The target was a lipoprotein, or possibly one domain of it, with this sequence: MTHSTFSWKALLVTAALTLPTLAFAAEPAMTQNGLLVDHSGKTLYTFDKDADGKSVCKDQCATNWPPLKAESTDKSMGDWTVITRDDQTSQWAYKGKPVYTYKDDHKAGDKSGDGKGGAWHVIKP

Its site combined short stretches of strand with neighbouring loops, and the starting binder was this nanobody: DVQLVESGGGLVQAGGSLRLSCAASGFTFSSSNMYWGRQAPGKGREWVSGIFGESGNTAYASSVKGRFTISRDNAKNTLYLQMNNLKPEDTALYYCAKPVRGDGGRAGPGAEYYWGQGTQVTVSS

Co-folded model of the target and the binder:
Amino acid sequence: MTHSTFSWKALLVTAALTLPTLAFAAEPAMTQNGLLVDHSGKTLYTFDKDADGKSVCKDQCATNWPPLKAESTDKSMGDWTVITRDDQTSQWAYKGKPVYTYKDDHKAGDKSGDGKGGAWHVIKP
Amino acid sequence: DVQLVESGGGLVQAGGSLRLSCAASGFTFSSSNMYWGRQAPGKGREWVSGIFGESGNTAYASSVKGRFTISRDNAKNTLYLQMNNLKPEDTALYYCAKPVRGDGGRAGPGAEYYWGQGTQVTVSS
């Protein structure tokens, strides 16, 4: 007689489907002292030469200013969207602007990239 | 083995305060980035706050900025979240987290984390 276990298994499956851990809704950044930082505390930047939601920072530029990496399956949330770079990798954008870290920022709170080349800026959300 | 055990949750009236604790073991606590996340009923898990191991800097989600304070006691291997001016919207299961790889390995939302089992906070109006 296996009838008694049939309906309880279905109820357990329904409870498992209500675990929203499958729908992680985390933004890619937090705010530290009024500035956007990644989840490692690295300061985030925009580049003035980027336009129309596209990154022009590639090759050596991207080595010095690593793009804030996204996965192609990441979904937009709030002011954050995902763009595709020329090399087919994914990058986060904030309010339509591609977002980067800076290679010479070595610890949380460093912001040595601000104002570089007159074109790199920290992000005040 | 990494263990994260949250405590200090409970039922509180709006405007009240709670202090959450997370007892940590199985890793070098003082050098690890540590985080609080939360999950409200029917919603995805979201970040609340982080404290960065090397700098000691702190970061907050915009929804809790100015009301919540993250701190750590390295002698006790304990992470804290002071929650003031609580609102019904703060009702959630609160988790502490650490990155699987030291300081977060891969920065950003795609990084893997150890999570505790959570402590429930319920804010009545």

Residues are numbered sequentially along each chain, without an antibody numbering scheme. All structures and changes in binding described here were computed predictions, not observations.

The site offered hydrophobic side chains at F24 and M30 and polar ones at T31, Q32, H39 and S40. At the start, the binder's framework residues R45, W47 and W115 lay against target F24. Binder Y35, in CDR1, met target M30 and H39, while F52, in CDR2, covered target S40, G41 and A108. This nanobody was the first baseline, meaning the best design so far, from which each new design was made.

For the design with E54->D and G104->D, the interface was predicted to bind about as well as before. Neither original residue had a steady contact. In CDR2, D54 formed a hydrogen bond to the backbone of target A108, and in CDR3, D104 grazed target H39 and S40. A surface hydrogen bond competes with water, which may explain the lack of gain. Neither substitution was kept.

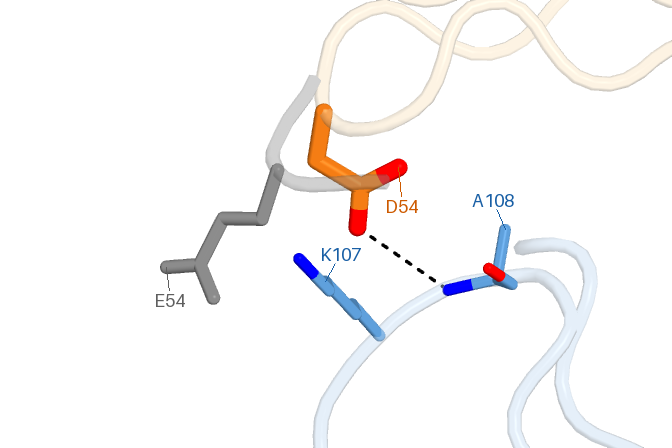
E54->D is shown near target K107 and A108, with the old side chain gray, the new one orange and target residues blue. In every panel, a dashed line is a polar contact in that particular model; the text counts only contacts that most of the models share.

Editing the binder by Y113->F was expected to make it bind less strongly. This CDR3 tyrosine had only brushed target H39, yet without its hydroxyl the binder could not be placed reliably. So light a contact did not explain the loss, and the tyrosine stayed.

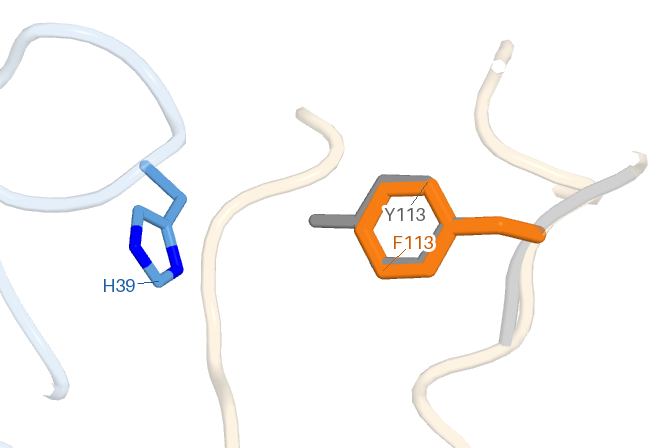
Y113->F is overlaid on the baseline pose beside target H39.

Upon R101->N, the modelled complex formed about as readily. Neither side chain at this CDR3 position held on to the target. Elsewhere, binder A59 gained packing against target Q32 while binder Y35 lost its packing against target H39, possibly an even trade. The baseline was unchanged.

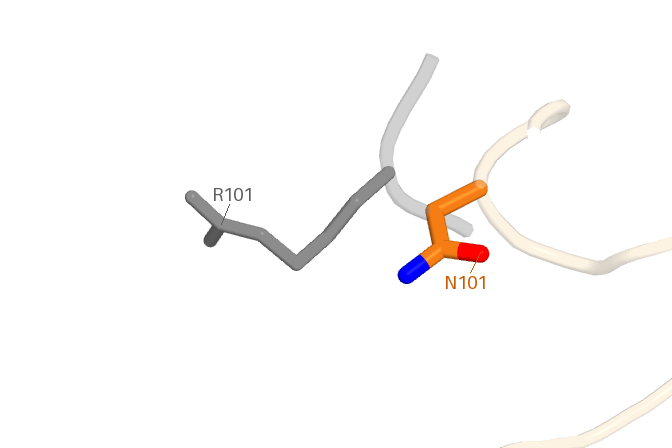
R101->N is shown with no target residue close enough to draw.

The model suggested that A107->Y left affinity about where it was. In CDR3, the alanine had skimmed target D38 and S40, whereas the tyrosine rested against target H39. Aromatic rings often pair well with histidine, but this contact brought no evident benefit and the substitution was dropped.

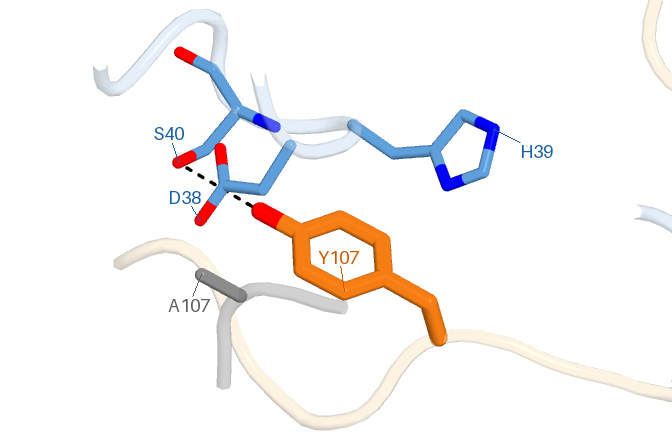
A107->Y is shown in the new pose with target D38, H39 and S40.

For the design combining N33->F and Y113->W, predicted binding was worse. N33 in CDR1 had lightly touched target H39 and S40, and binder Y113 had also bordered H39. With both enlarged, no dependable pose emerged. Crowding around that target loop was one possible cause, though neither substitution could be blamed alone. Both were discarded.

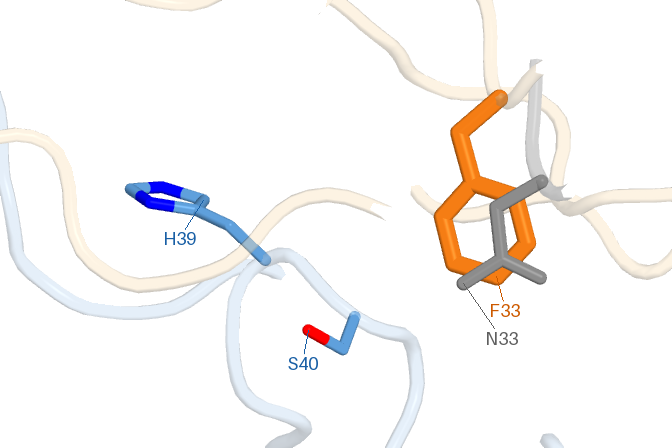
N33->F is shown beside target H39 and S40.

Once edited by M34->L and T58->P, the binder was predicted to bind more strongly. Position 34 in CDR1 had no steady target contact before or after. In CDR2, T58 had grazed target Q32, and P58 grazed both T31 and Q32. Binder A59 gained packing on Q32, while Y35 lost its packing on target H39 and N57 its hydrogen bond to the backbone of target A108.

These contacts did not readily explain the gain. Proline restricts the backbone and may have steadied CDR2, or leucine may have improved the nanobody's internal packing. Both substitutions entered the baseline.

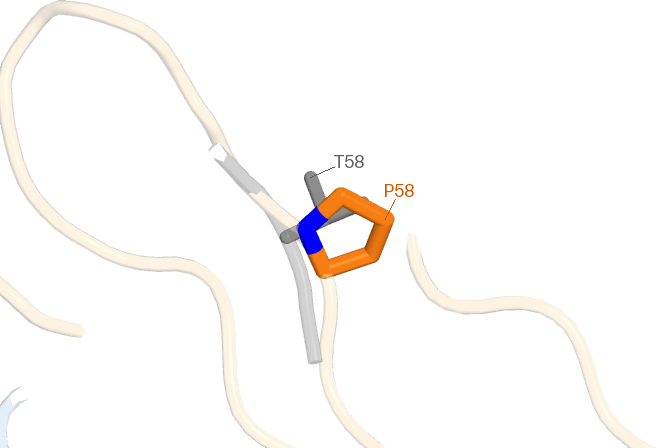
T58->P is shown with no target residue within drawing range.

Upon G108->S, the complex was computed to form about as readily as the new baseline. The CDR3 glycine had brushed target F24, whereas the serine had no lasting partner. Binder N57 regained its hydrogen bond to the backbone of target A108, apparently to little effect, and the serine was not retained.

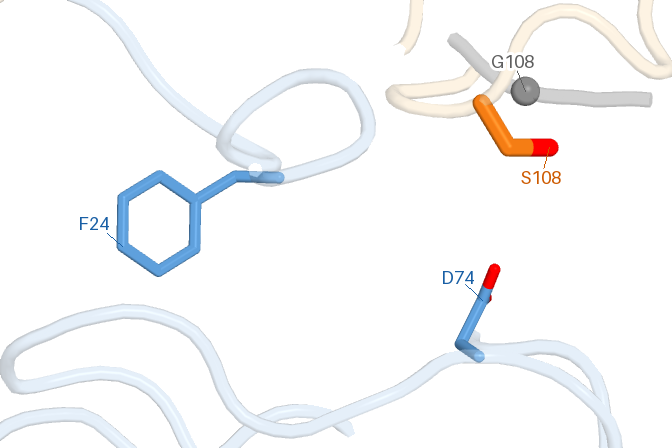
Binder G108->S is shown with target F24 and D74.

The model suggested that F52->D with P109->S left affinity far lower than before. Binder F52 had packed against target M30, H39, S40, G41 and A108, while P109 in CDR3 had only skimmed target T73 and D74. The design could not be positioned with confidence. Replacing a broad aromatic surface with a small, charged group that is costly to bury seemed the likelier cause, although it was not tested alone. The baseline stood.

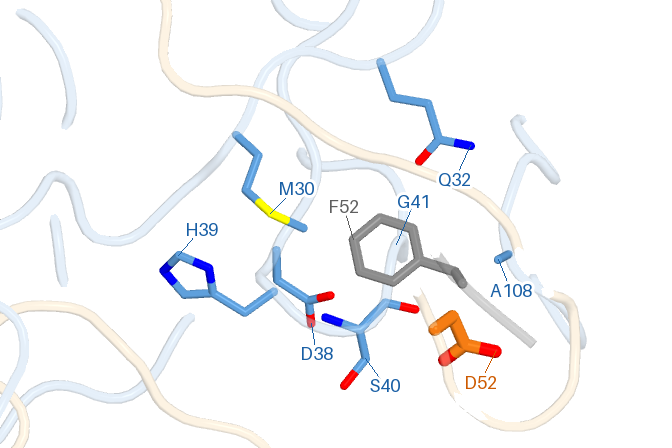
F52->D is shown among target M30, Q32, D38, H39, S40, G41 and A108.

For the N57->G design, the interface was predicted to bind better. The asparagine had packed against target Q32, and the glycine instead made a hydrogen bond to it through the backbone. So did its CDR2 neighbours G56 and P58, while binder R106 gained a salt bridge to target D74. Removing a side chain probably let the loop approach Q32, whose amide can both donate and accept hydrogen bonds. This design became the baseline.

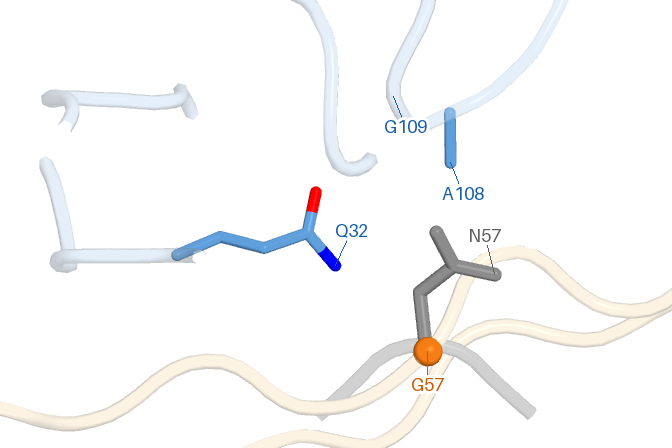
N57->G is shown with target Q32, A108 and G109.

With Y35->R and G57->S, the binder was expected to bind far less strongly. Y35 had lain against target M30 and hydrogen-bonded to the backbone of target H39, and G57 had bonded to target Q32. No reliable pose remained. Arginine may have put a charge beside hydrophobic M30, or serine may have disturbed a loop shape that needed glycine. The effects could not be separated, and neither substitution was kept.

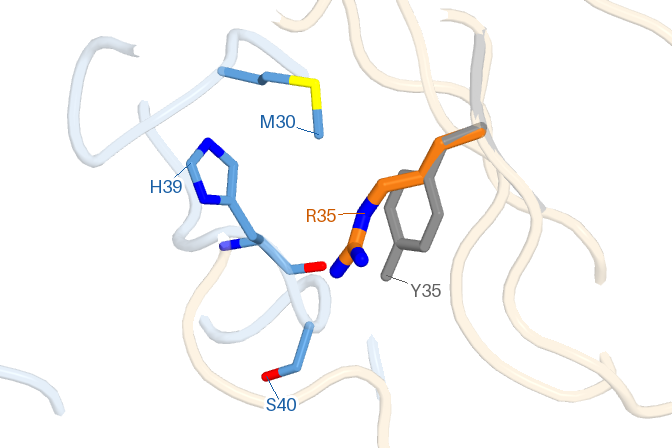
Y35->R is overlaid on the baseline pose with target M30, H39 and S40.

Upon P58->H, the modelled complex formed much less readily. The backbone hydrogen bond from P58 to target Q32 gave way to faint contact with T31 and Q32. Binder G56 and A59 also lost their hold on Q32, and F52 its packing on target H39. Losses spreading this far from one substitution suggested that proline helped organize CDR2, and it stayed.

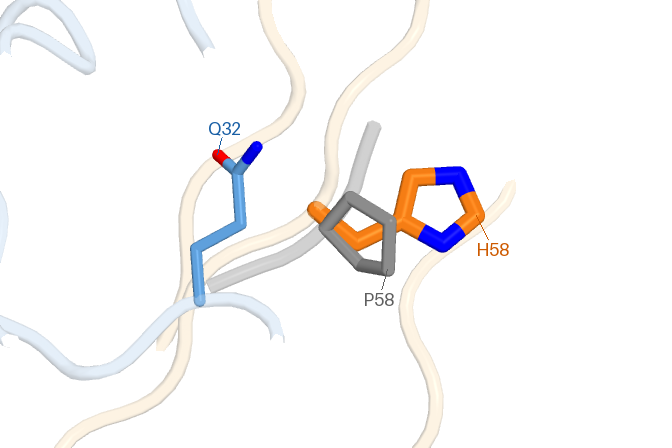
P58->H is shown beside target Q32.

According to the model, G108->A with P109->V left affinity roughly unchanged. Binder G108 had grazed target F24 and P109 had packed against it. Afterwards, the alanine had no steady contact and the valine just reached target K69 and E71. This part of CDR3 seemed able to give up F24 at little cost. The baseline remained.

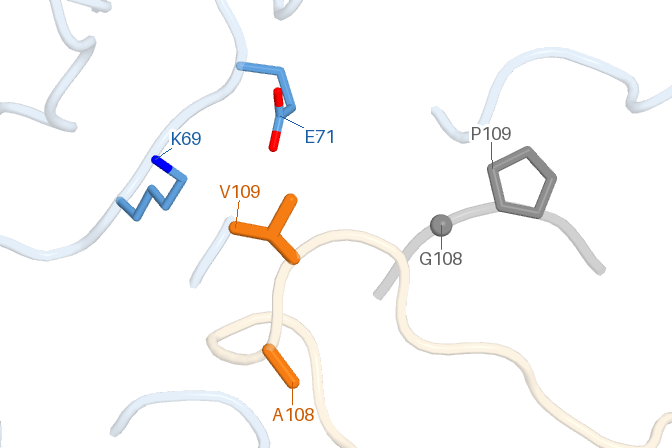
P109->V and G108->A are shown in the new pose with target K69 and E71.

For the design with G50->F and A107->W, predicted binding was about the same. G50 in CDR2 had scarcely reached target M30, whereas F50 packed against M30, H39 and G41. Binder position 107 lost its light contacts with target F24 and H39.

The pose also shifted. Binder G56 and S62 gained hydrogen bonds to target N33 and E27, respectively, but Y35 lost its packing on target M30, F52 its packing on H39, and P58 its bond to Q32. Gains and losses appeared to cancel, and the pair was set aside.

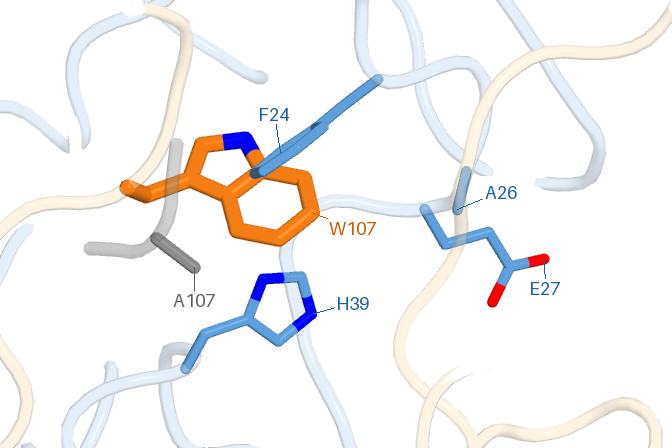
A107->W is shown in the new pose with target F24, A26, E27 and H39.

Edited by G50->A, the binder was predicted to bind more strongly. The added methyl group turned a marginal contact with target M30 into packing, although binder Y35 lost its own packing there and R106 lost its salt bridge to target D74. Alanine plausibly filled a small hydrophobic gap without the shift seen in the phenylalanine-containing design. It joined the baseline.

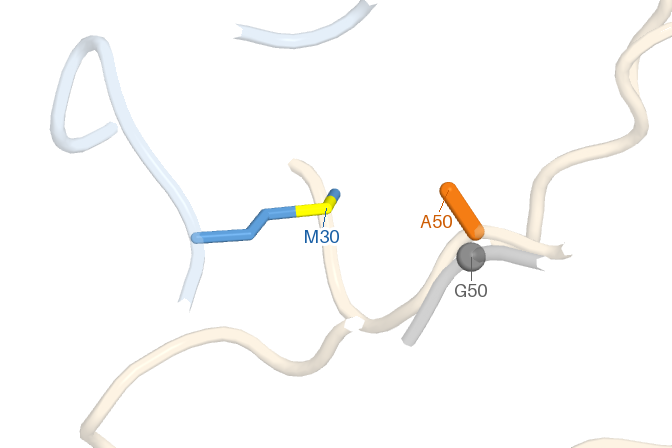
G50->A is shown beside target M30.

Upon R106->T, the complex was predicted to form about as readily. With its salt bridge already gone, this CDR3 arginine had no steady target contact to lose, and threonine added none. The substitution was not carried forward.

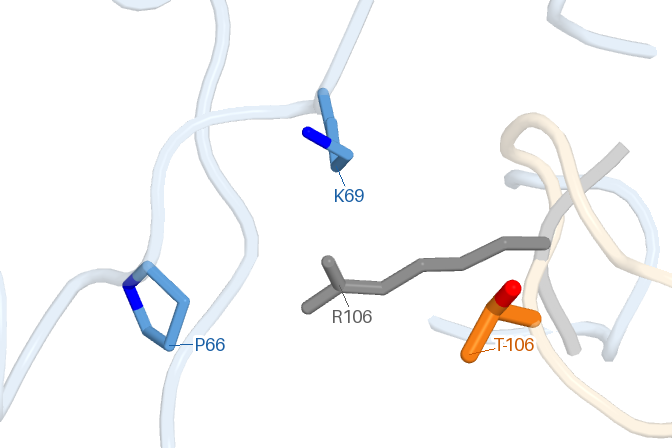
R106->T is shown with target P66 and K69.

The model indicated that G104->L left affinity near its previous level. The glycine had brushed target H39 and S40, while the leucine found no lasting contact. Hydrophobic bulk generally helps only when it has a surface to cover, and the baseline kept its glycine.

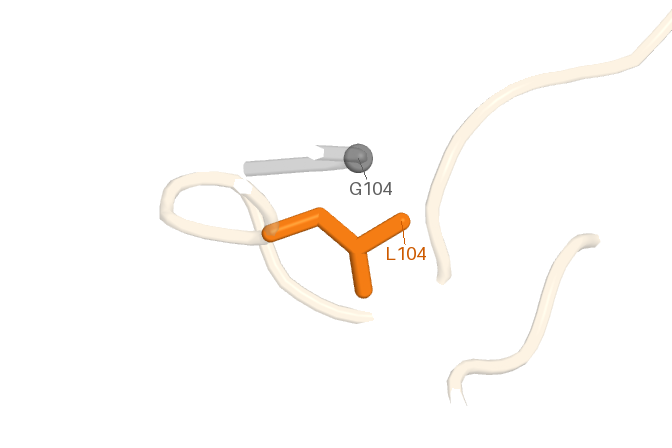
G104->L is shown with no target residue near enough to include.

For the D103->I and G104->D design, the computed interface bound much as before. In CDR3, I103 packed against target S40, which D103 had only grazed, while position 104 lost its slight contact with H39 and S40. A small polar serine probably offered isoleucine little to bury. Neither substitution was adopted.

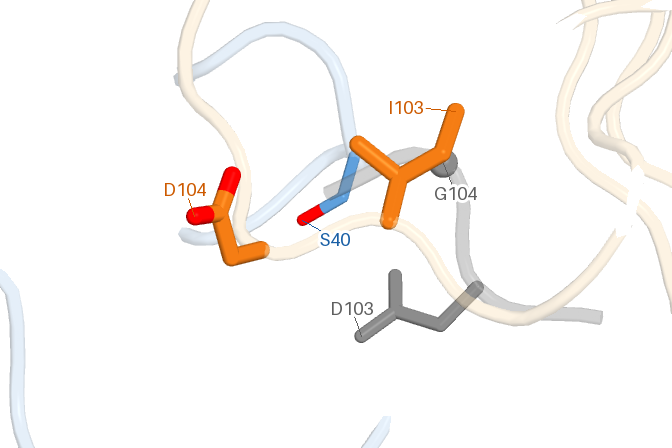
D103->I and G104->D are shown in the new pose with target S40.

After Y35->F, the binder was expected to bind about as strongly. Removing the hydroxyl exchanged a hydrogen bond to the backbone of target H39 for packing against that residue. The bond therefore seemed dispensable when the ring remained. The baseline retained tyrosine.

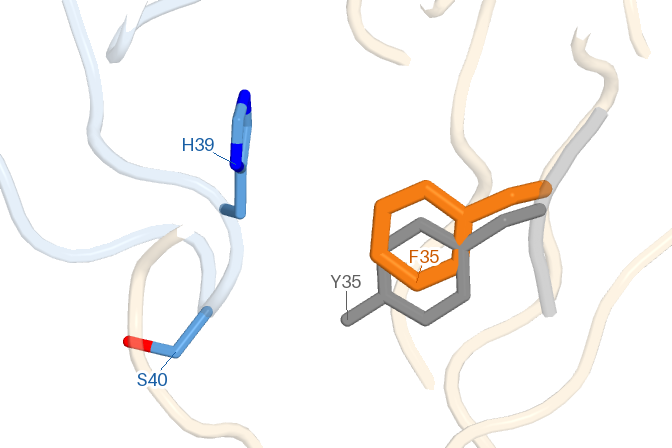
Y35->F is shown beside target H39 and S40.

The best design overall carried M34->L, G50->A, N57->G and T58->P. It had a confidently modelled interface and was predicted to bind far better than the start. Its sequence was: DVQLVESGGGLVQAGGSLRLSCAASGFTFSSSNLYWGRQAPGKGREWVSAIFGESGGPAYASSVKGRFTISRDNAKNTLYLQMNNLKPEDTALYYCAKPVRGDGGRAGPGAEYYWGQGTQVTVSS

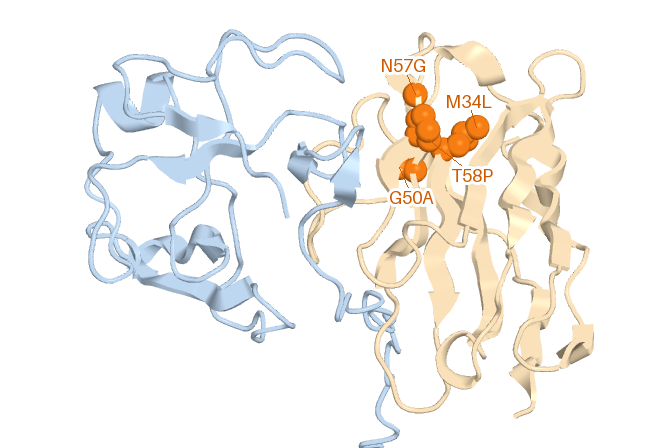
The whole final complex is shown with the target pale blue, the binder pale orange and the side chains that differ from the start as orange spheres.

Against this target, the predictions favored a close-fitting CDR2 supported by the framework. Binder R45, W47 and W115 packed around target F24, with W47 also engaging M30 and H39. The backbone of R45 paired with target A23 and A25, and that of Y60 with target T31, where binder K65 also packed. These framework positions were never varied.

Within CDR2, the favored arrangement was a small hydrophobic alanine at 50 against target M30, an aromatic ring at 52 over target H39 to G41, and A59 against target M30 and Q32. Glycine at 57 and proline at 58 appeared to present the loop's backbone to target Q32. In CDR1, position 35 accepted tyrosine or phenylalanine, while the contribution of L34 was never isolated.

The predictions argued against histidine at 58 and phenylalanine at 113. On the less certain evidence of paired substitutions, they also discouraged charge at 35 or 52 and larger rings at 33 or 113. The substitutions tried in CDR3 from 101 to 109 brought no predicted gain, so the model favored a snug fit around target M30 and Q32 over added bulk in that loop.